The target was a bacterial CheW-like domain-containing protein.

Target sequence: MNILVFKLGQRSFGLELGYVCEVLRLGQVTPVPFAPPTLLGAMHVRGQVLPVVDLAPLLGEGASPPSIGATCLRSQVESDHLLLHVGRVEEVIDVDDTDESAPQSARPGLVERVQPTARGPLPLLSPEAVLAKLSEQLQEALAWLHPDPEQRAAPRGGA

Starting minibinder sequence: SSEAEEVVREFLKGIPDPRKIKDSLEERRRAGYDIREVLRLAKERLEESIRRYKELFGGNPSSIIRKLIEVNERVVEFLEERLRQ

This is the structural model for those sequences.
Amino acid sequence: MNILVFKLGQRSFGLELGYVCEVLRLGQVTPVPFAPPTLLGAMHVRGQVLPVVDLAPLLGEGASPPSIGATCLRSQVESDHLLLHVGRVEEVIDVDDTDESAPQSARPGLVERVQPTARGPLPLLSPEAVLAKLSEQLQEALAWLHPDPEQRAAPRGGA
Amino acid sequence: SSEAEEVVREFLKGIPDPRKIKDSLEERRRAGYDIREVLRLAKERLEESIRRYKELFGGNPSSIIRKLIEVNERVVEFLEERLRQ
């Protein structure tokens, strides 16, 4: 399988190339208030408005401020697209998909598995886990932000 | 004022957890800020931002961006409730 290798701070991570729809340069990011730290804002890409995700805090690194011209990876998860703000793309490698590696994460669930490579173990990012984490953070906020305690209760029409 | 503007700028970068919002407002009250002015200005800035986003993001934003806009709308409602007191 082909893996895109990128660097966040001093650590290298991998992303299976099948998740990469395109490589873009970061343009104008529109920040949105109350975004979780992992969500830098939104950017237009050919008529769509896509979230720009800072992977660094999700993977245990310090926050990366967005800069125009930085490398972004457009990744698709089902019908959703994410712009993944990466530090530096290093290379694309081809590895044999034969090793049974336990998941490794500085944070739960964002690294799908650890891939053995000629340069040592490489944590592989899960774009599904990134999307799920963002959705969870926003759903949590929506559940807490009720103008009326009665409105925070489950809808009565469901019962 | 420029003091309230700075407080509001920091507030809008915060976490949309009502408990943390309340703690932040109490901290600013102890520091001598006019909390009602801060709340009014925060609501005004947030409403302006939401209008701009709806104009700029006209097509079909991703599910994540739609949810984030909805979070912003819920914060406006929370601020309105606080201002009625």

All structures and binding outcomes described here were computed, and none was measured experimentally.

The first mutant carried P18V, in the binder's second helix, and was predicted to bind better than the starting design. Proline had rested against the target's Trp144 and Leu145, whereas valine kept Leu145 and reached Phe34 and Ala141, a hydrophobic patch that plausibly suited its branched side chain. The binder's Arg19 took over Trp144, although the first helix lost contacts around the target's Pro33 and Phe34. This mutant became the template, the design on which further substitutions were made.

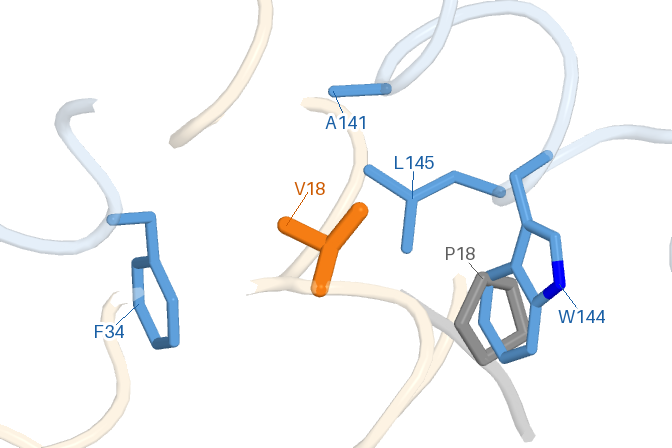
P18V near target Phe34, Ala141, Trp144 and Leu145, with the old binder overlaid on the new pose, the old side chain gray, the new orange and target residues blue. The close-ups each come from a single predicted structure, whose polar contacts are dashed; the text follows the consensus of the predictions, so the two can differ.

Combining I65V and N72D in the fourth helix lowered computed binding. Valine kept isoleucine's contacts with the target's Ala42, Val49 and Pro51 and added Leu50. Aspartate stayed against the target's Pro33 but lost asparagine's hydrogen bond to its backbone. A carboxylate cannot donate to a backbone carbonyl, which may explain the decline, although the substitutions were not tested separately.

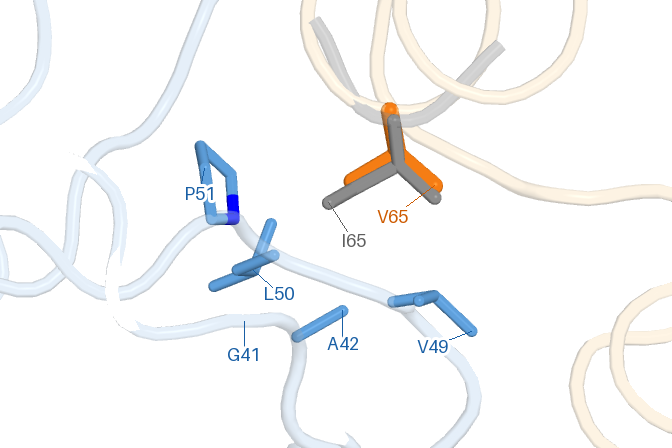
I65V near target Gly41, Ala42, Val49, Leu50 and Pro51.

P16K, in the loop after the first helix, and K43R, in the third helix, together left predicted binding about the same and were not adopted. Lysine, like proline, only grazed the target's Ala35, Pro36 and Pro37, and neither residue at position 43 made lasting contact.

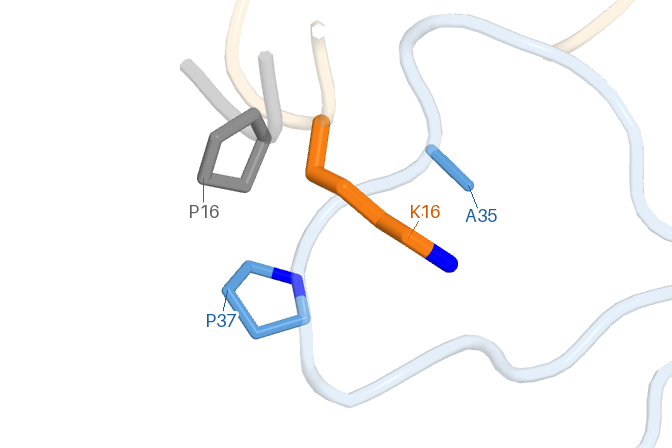
P16K beside target Ala35 and Pro37.

The calculation was similarly indifferent to F57W in the third helix combined with F78Y in the fourth. Tryptophan covered the same target residues as phenylalanine, namely Thr30, Val32, Ala42 and Val49, so the larger ring found no new partner. Tyr78 lost its predecessor's contact with the target's Leu145, while contacts elsewhere were both gained and lost. The template was unchanged.

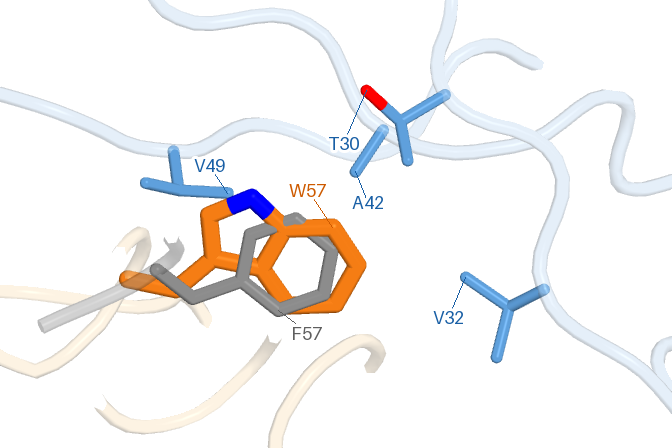
F57W with target Thr30, Val32, Ala42 and Val49.

Computed binding went up when P16K was paired with Y53K in the third helix, and both entered the template. Lys16 remained peripheral. Lys53 kept tyrosine's contacts with the target's Thr30 and Val32 but gave up Pro33 and a hydrogen bond to the Pro31 backbone. Meanwhile, the binder's Ser62 and Asn72 settled against the target's Leu50 and Pro33, respectively. The earlier neutral result with P16K hinted that Y53K mattered more, but the contacts offered no clear explanation.

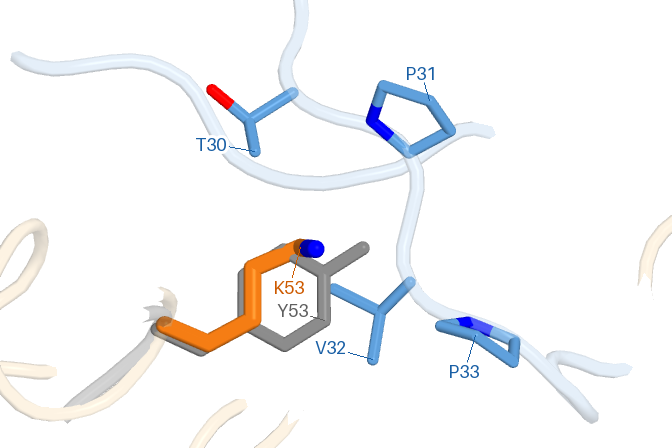
Y53K alongside target Thr30, Pro31, Val32 and Pro33.

A mutant bearing A4V and F11M, both in the first helix, outperformed the template in silico and replaced it. Neither position engaged the target consistently before or after, so the contacts did not explain the gain. An effect on the binder's own packing was one possibility.

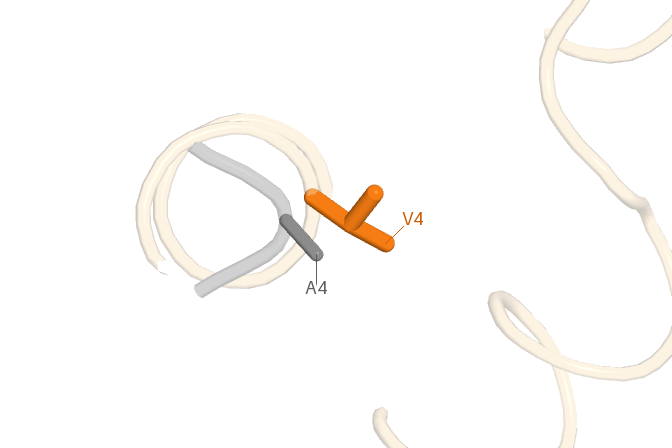
A4V, with no target residue close enough to be drawn.

R19F in the second helix, together with F57W, was disfavored by the calculation. Phe19 kept arginine's contact with the target's Trp144 and added Glu140 and Ala141, and Trp57 again matched phenylalanine's partners. However, the binder's Lys53 and Leu56 lost contact with the target's Thr30, and the Leu56 backbone lost its hydrogen bond to the target's His44. Since F57W had been tolerated on an earlier template, R19F was the likelier, though unproven, cause.

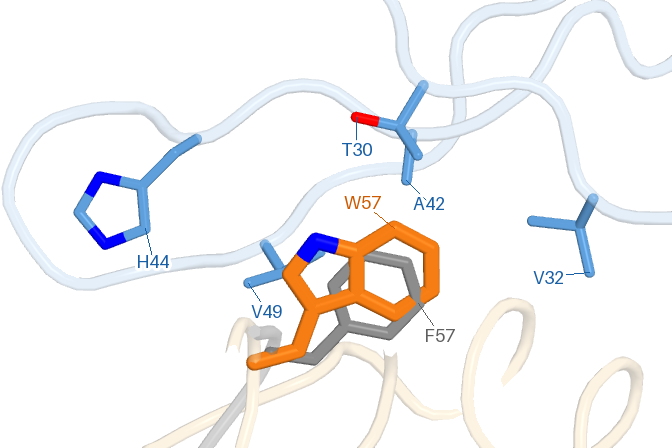
F57W among target Thr30, Val32, Ala42, His44 and Val49.

With S49P in the third helix and E70A in the fourth, the binder was predicted to bind more weakly. Serine's faint contact with the target's Pro33 disappeared, and alanine scarcely reached the target's Leu142, against which glutamate had lain. Proline lacks the amide hydrogen needed for helical hydrogen bonding, so either a distorted helix or reduced coverage of Leu142 could have contributed.

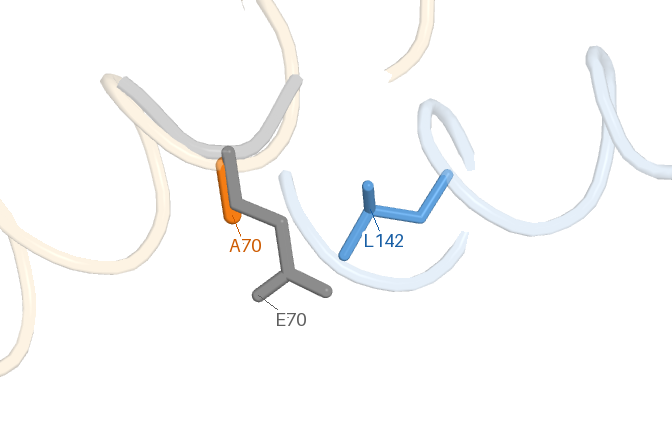
E70A next to target Leu142.

The K16Q and R19A mutant underperformed in silico. Glutamine skimmed the target loop around Pro36 much as lysine had, and alanine still met the target's Trp144. These nearly unchanged contacts did not account for the result, although the pair removed positive charge and shortened the side chain beside the tryptophan ring.

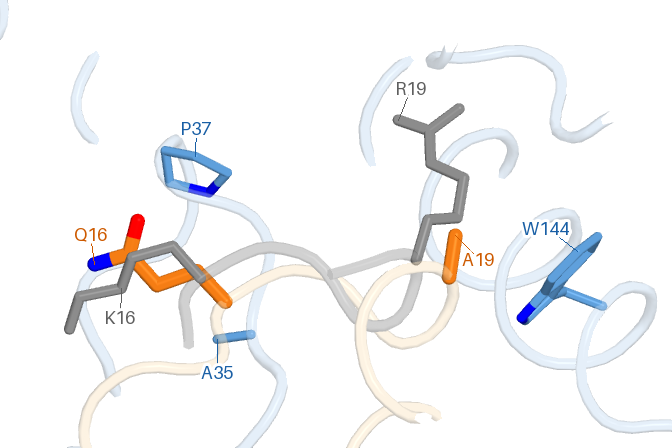
K16Q and R19A with target Ala35, Pro37 and Trp144.

S49V alone made no appreciable difference to computed binding and was not retained. Valine sat against the target's Pro33, which serine had only brushed, while the binder's Lys53 exchanged its contact with the target's Val32 for a hydrogen bond to the Pro31 backbone. Closer nonpolar contact here thus brought no evident net benefit.

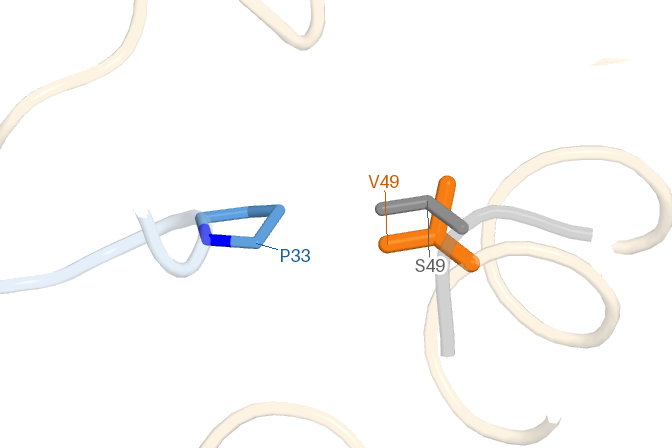
S49V beside target Pro33.

Computed binding fell sharply with K16R in the loop and I64W in the fourth helix. Ile64 had occupied a hydrophobic pocket formed by the target's Leu39, Pro51, Leu131, Leu134 and Leu138. Tryptophan reached these and Val53, but the binder shifted on the target. Arg16 had no lasting contact, and the binder's Val18 left the target's Phe34, Ala141 and Leu145. The indole was probably too bulky to fit in the original pose, though its effect was not isolated.

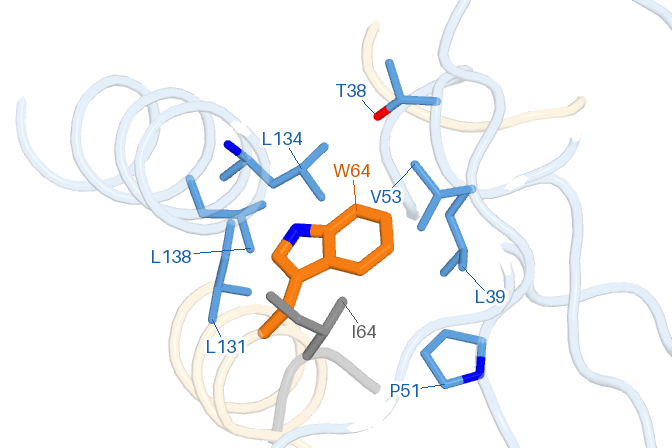
I64W among target Thr38, Leu39, Pro51, Val53, Leu131, Leu134 and Leu138.

The single substitution R74K, in the fourth helix, was predicted to bind about as well as the template, which was kept. Lysine preserved arginine's packing against the target's Leu142 and Leu145 but not its hydrogen bond to the Leu142 backbone, suggesting that this bond contributed little.

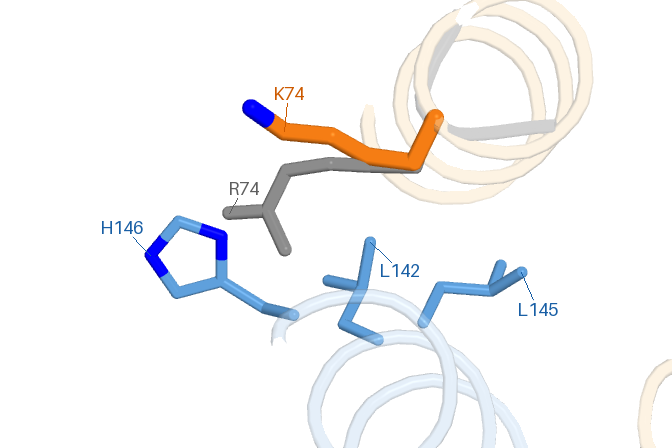
R74K near target Leu142, Leu145 and His146.

L12R in the first helix and V71L in the fourth were, as a pair, strongly disfavored by the calculation. Arg12 lost leucine's contact with the target's Phe34, while Leu71 added that ring to valine's partners, Ala141 and Leu142. The binder's Ile15 moved off Phe34 as its Met11 moved on, and its Val18 lost Ala141. Introducing both charge and bulk may have disturbed the nonpolar cluster around the ring.

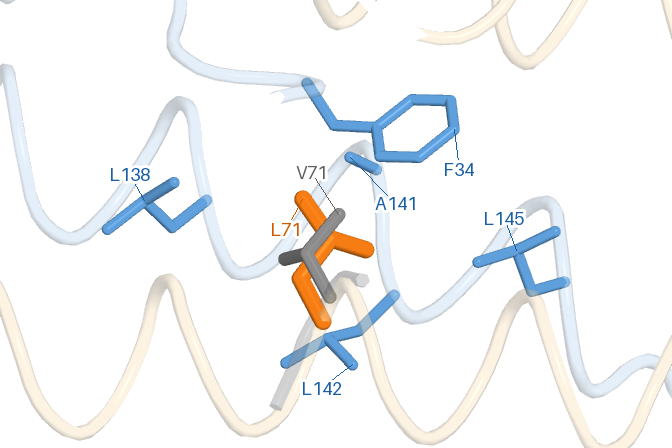
V71L with target Phe34, Leu138, Ala141, Leu142 and Leu145.

The mutant combining V18A with L56Q, in the third helix, was predicted to bind worse. Alanine relinquished valine's hold on the target's Phe34 and Ala141 and only skirted Trp144 and Leu145, consistent with a need for more hydrophobic volume there. Gln56 kept the backbone hydrogen bond to the target's His44 but replaced leucine's packing against Thr30 and His44 with a hydrogen bond to Thr30. Either loss of packing could have mattered.

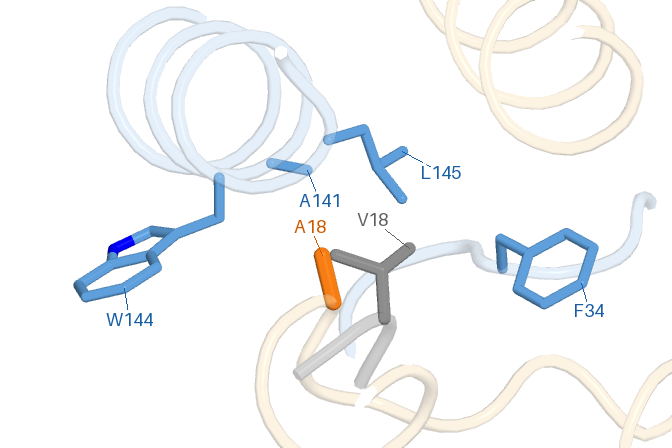
V18A near target Phe34, Ala141, Trp144 and Leu145.

Together, I65S and E70R in the fourth helix drove computed binding down steeply. Isoleucine had covered the target's Ala42 and Pro51, whereas the small, polar serine made only glancing contact with Val49 and Pro51. Arg70 still lay against the target's Leu142, but the binder's Lys53 and Leu56 parted from the target's Thr30. Lost hydrophobic burial at position 65 seemed the simplest explanation, although the charge reversal could not be excluded.

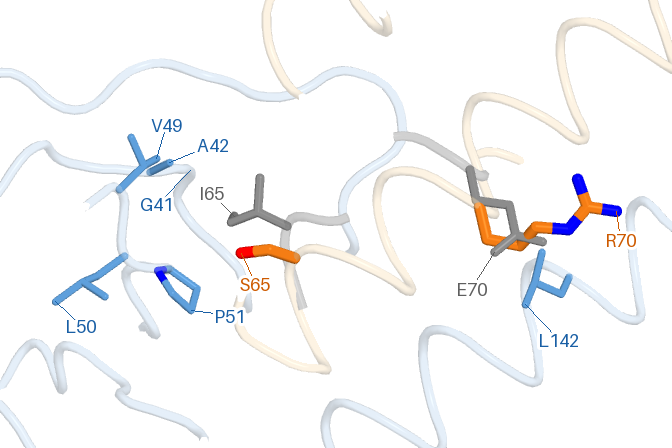
I65S and E70R with target Gly41, Ala42, Val49, Leu50, Pro51 and Leu142.

R19N with F57R underperformed in silico by a wide margin. Asn19 remained against the target's Trp144, but Arg57 abandoned phenylalanine's contacts with Thr30, Val32 and Ala42 and hardly reached Val49. The neighboring binder residue Leu56 also lost the target's His44. This largely nonpolar patch had accommodated either aromatic ring and was presumably a poor site for a charged group.

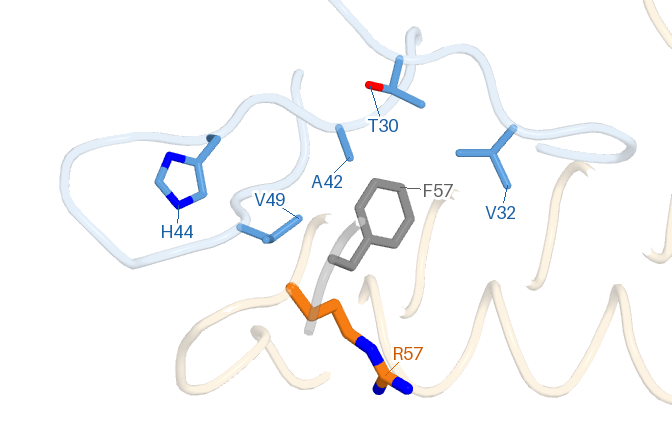
F57R near target Thr30, Val32, Ala42, His44 and Val49.

A mutant with R19A and K53L was predicted to bind far more weakly. Ala19 now only brushed the target's Trp144, and Leu53 kept Val32 but lost Thr30. The binder's Phe57, Pro61 and Ile64 also shed contacts. R19A had accompanied a smaller decline earlier, suggesting that branched leucine fitted this site less well than flexible lysine, although neither substitution was tested alone.

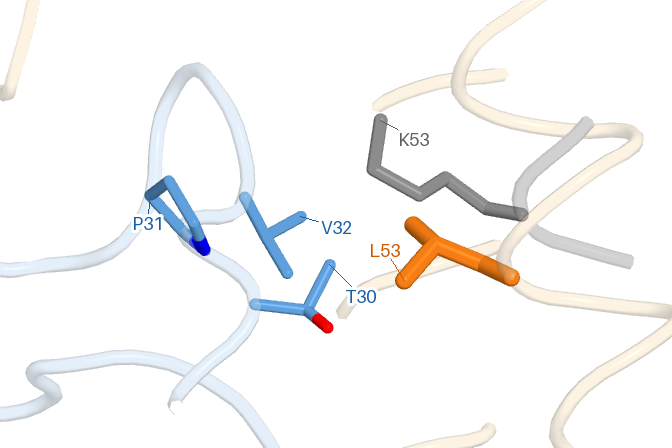
K53L alongside target Thr30, Pro31 and Val32.

The best design was therefore the template carrying A4V, F11M, P16K, P18V and Y53K. It was predicted to bind far better than the starting design, with a confidently modelled interface.

Final sequence: SSEVEEVVREMLKGIKDVRKIKDSLEERRRAGYDIREVLRLAKERLEESIRRKKELFGGNPSSIIRKLIEVNERVVEFLEERLRQ

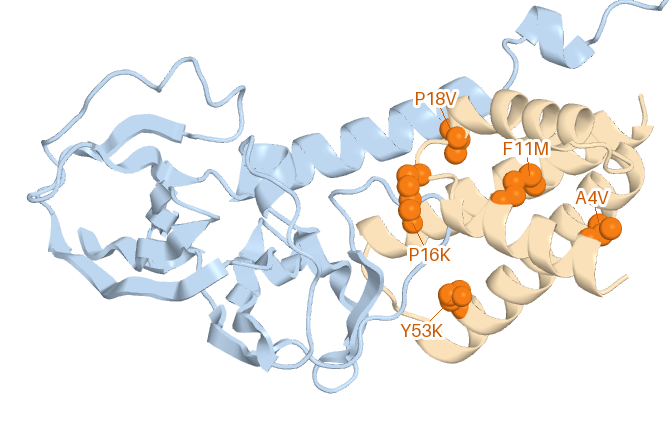
The final complex, with the target pale blue, the binder pale orange and side chains that differ from the start as orange spheres.

Overall, the predictions favored a binder that covered the target's hydrophobic surface with side chains of fitting size. Binder Leu12, Ile15, Val18 and Val75 gathered around the target's Phe34, with binder Val71 nearby on Ala141 and Leu142. An aromatic residue at binder position 57 covered the target's Val32, Ala42 and Val49, and isoleucines at 64 and 65 met the surface around its Pro51. Among polar binder residues, the favored designs had lysine at 53, arginine at 19 beside the target's Trp144, and asparagine at 72 donating a hydrogen bond to the target's Pro33 backbone. Position 74 accepted arginine or lysine, and position 49 serine or valine.

The disfavored mutants placed charge at binder positions 12, 57 or 72, extra bulk at 64 or 71, smaller residues at 18 or 65, leucine at 53 or proline within the third helix, or replaced Arg19 or Glu70. Because all these came from paired substitutions, each remained an inference about what the predictions would have a binder avoid.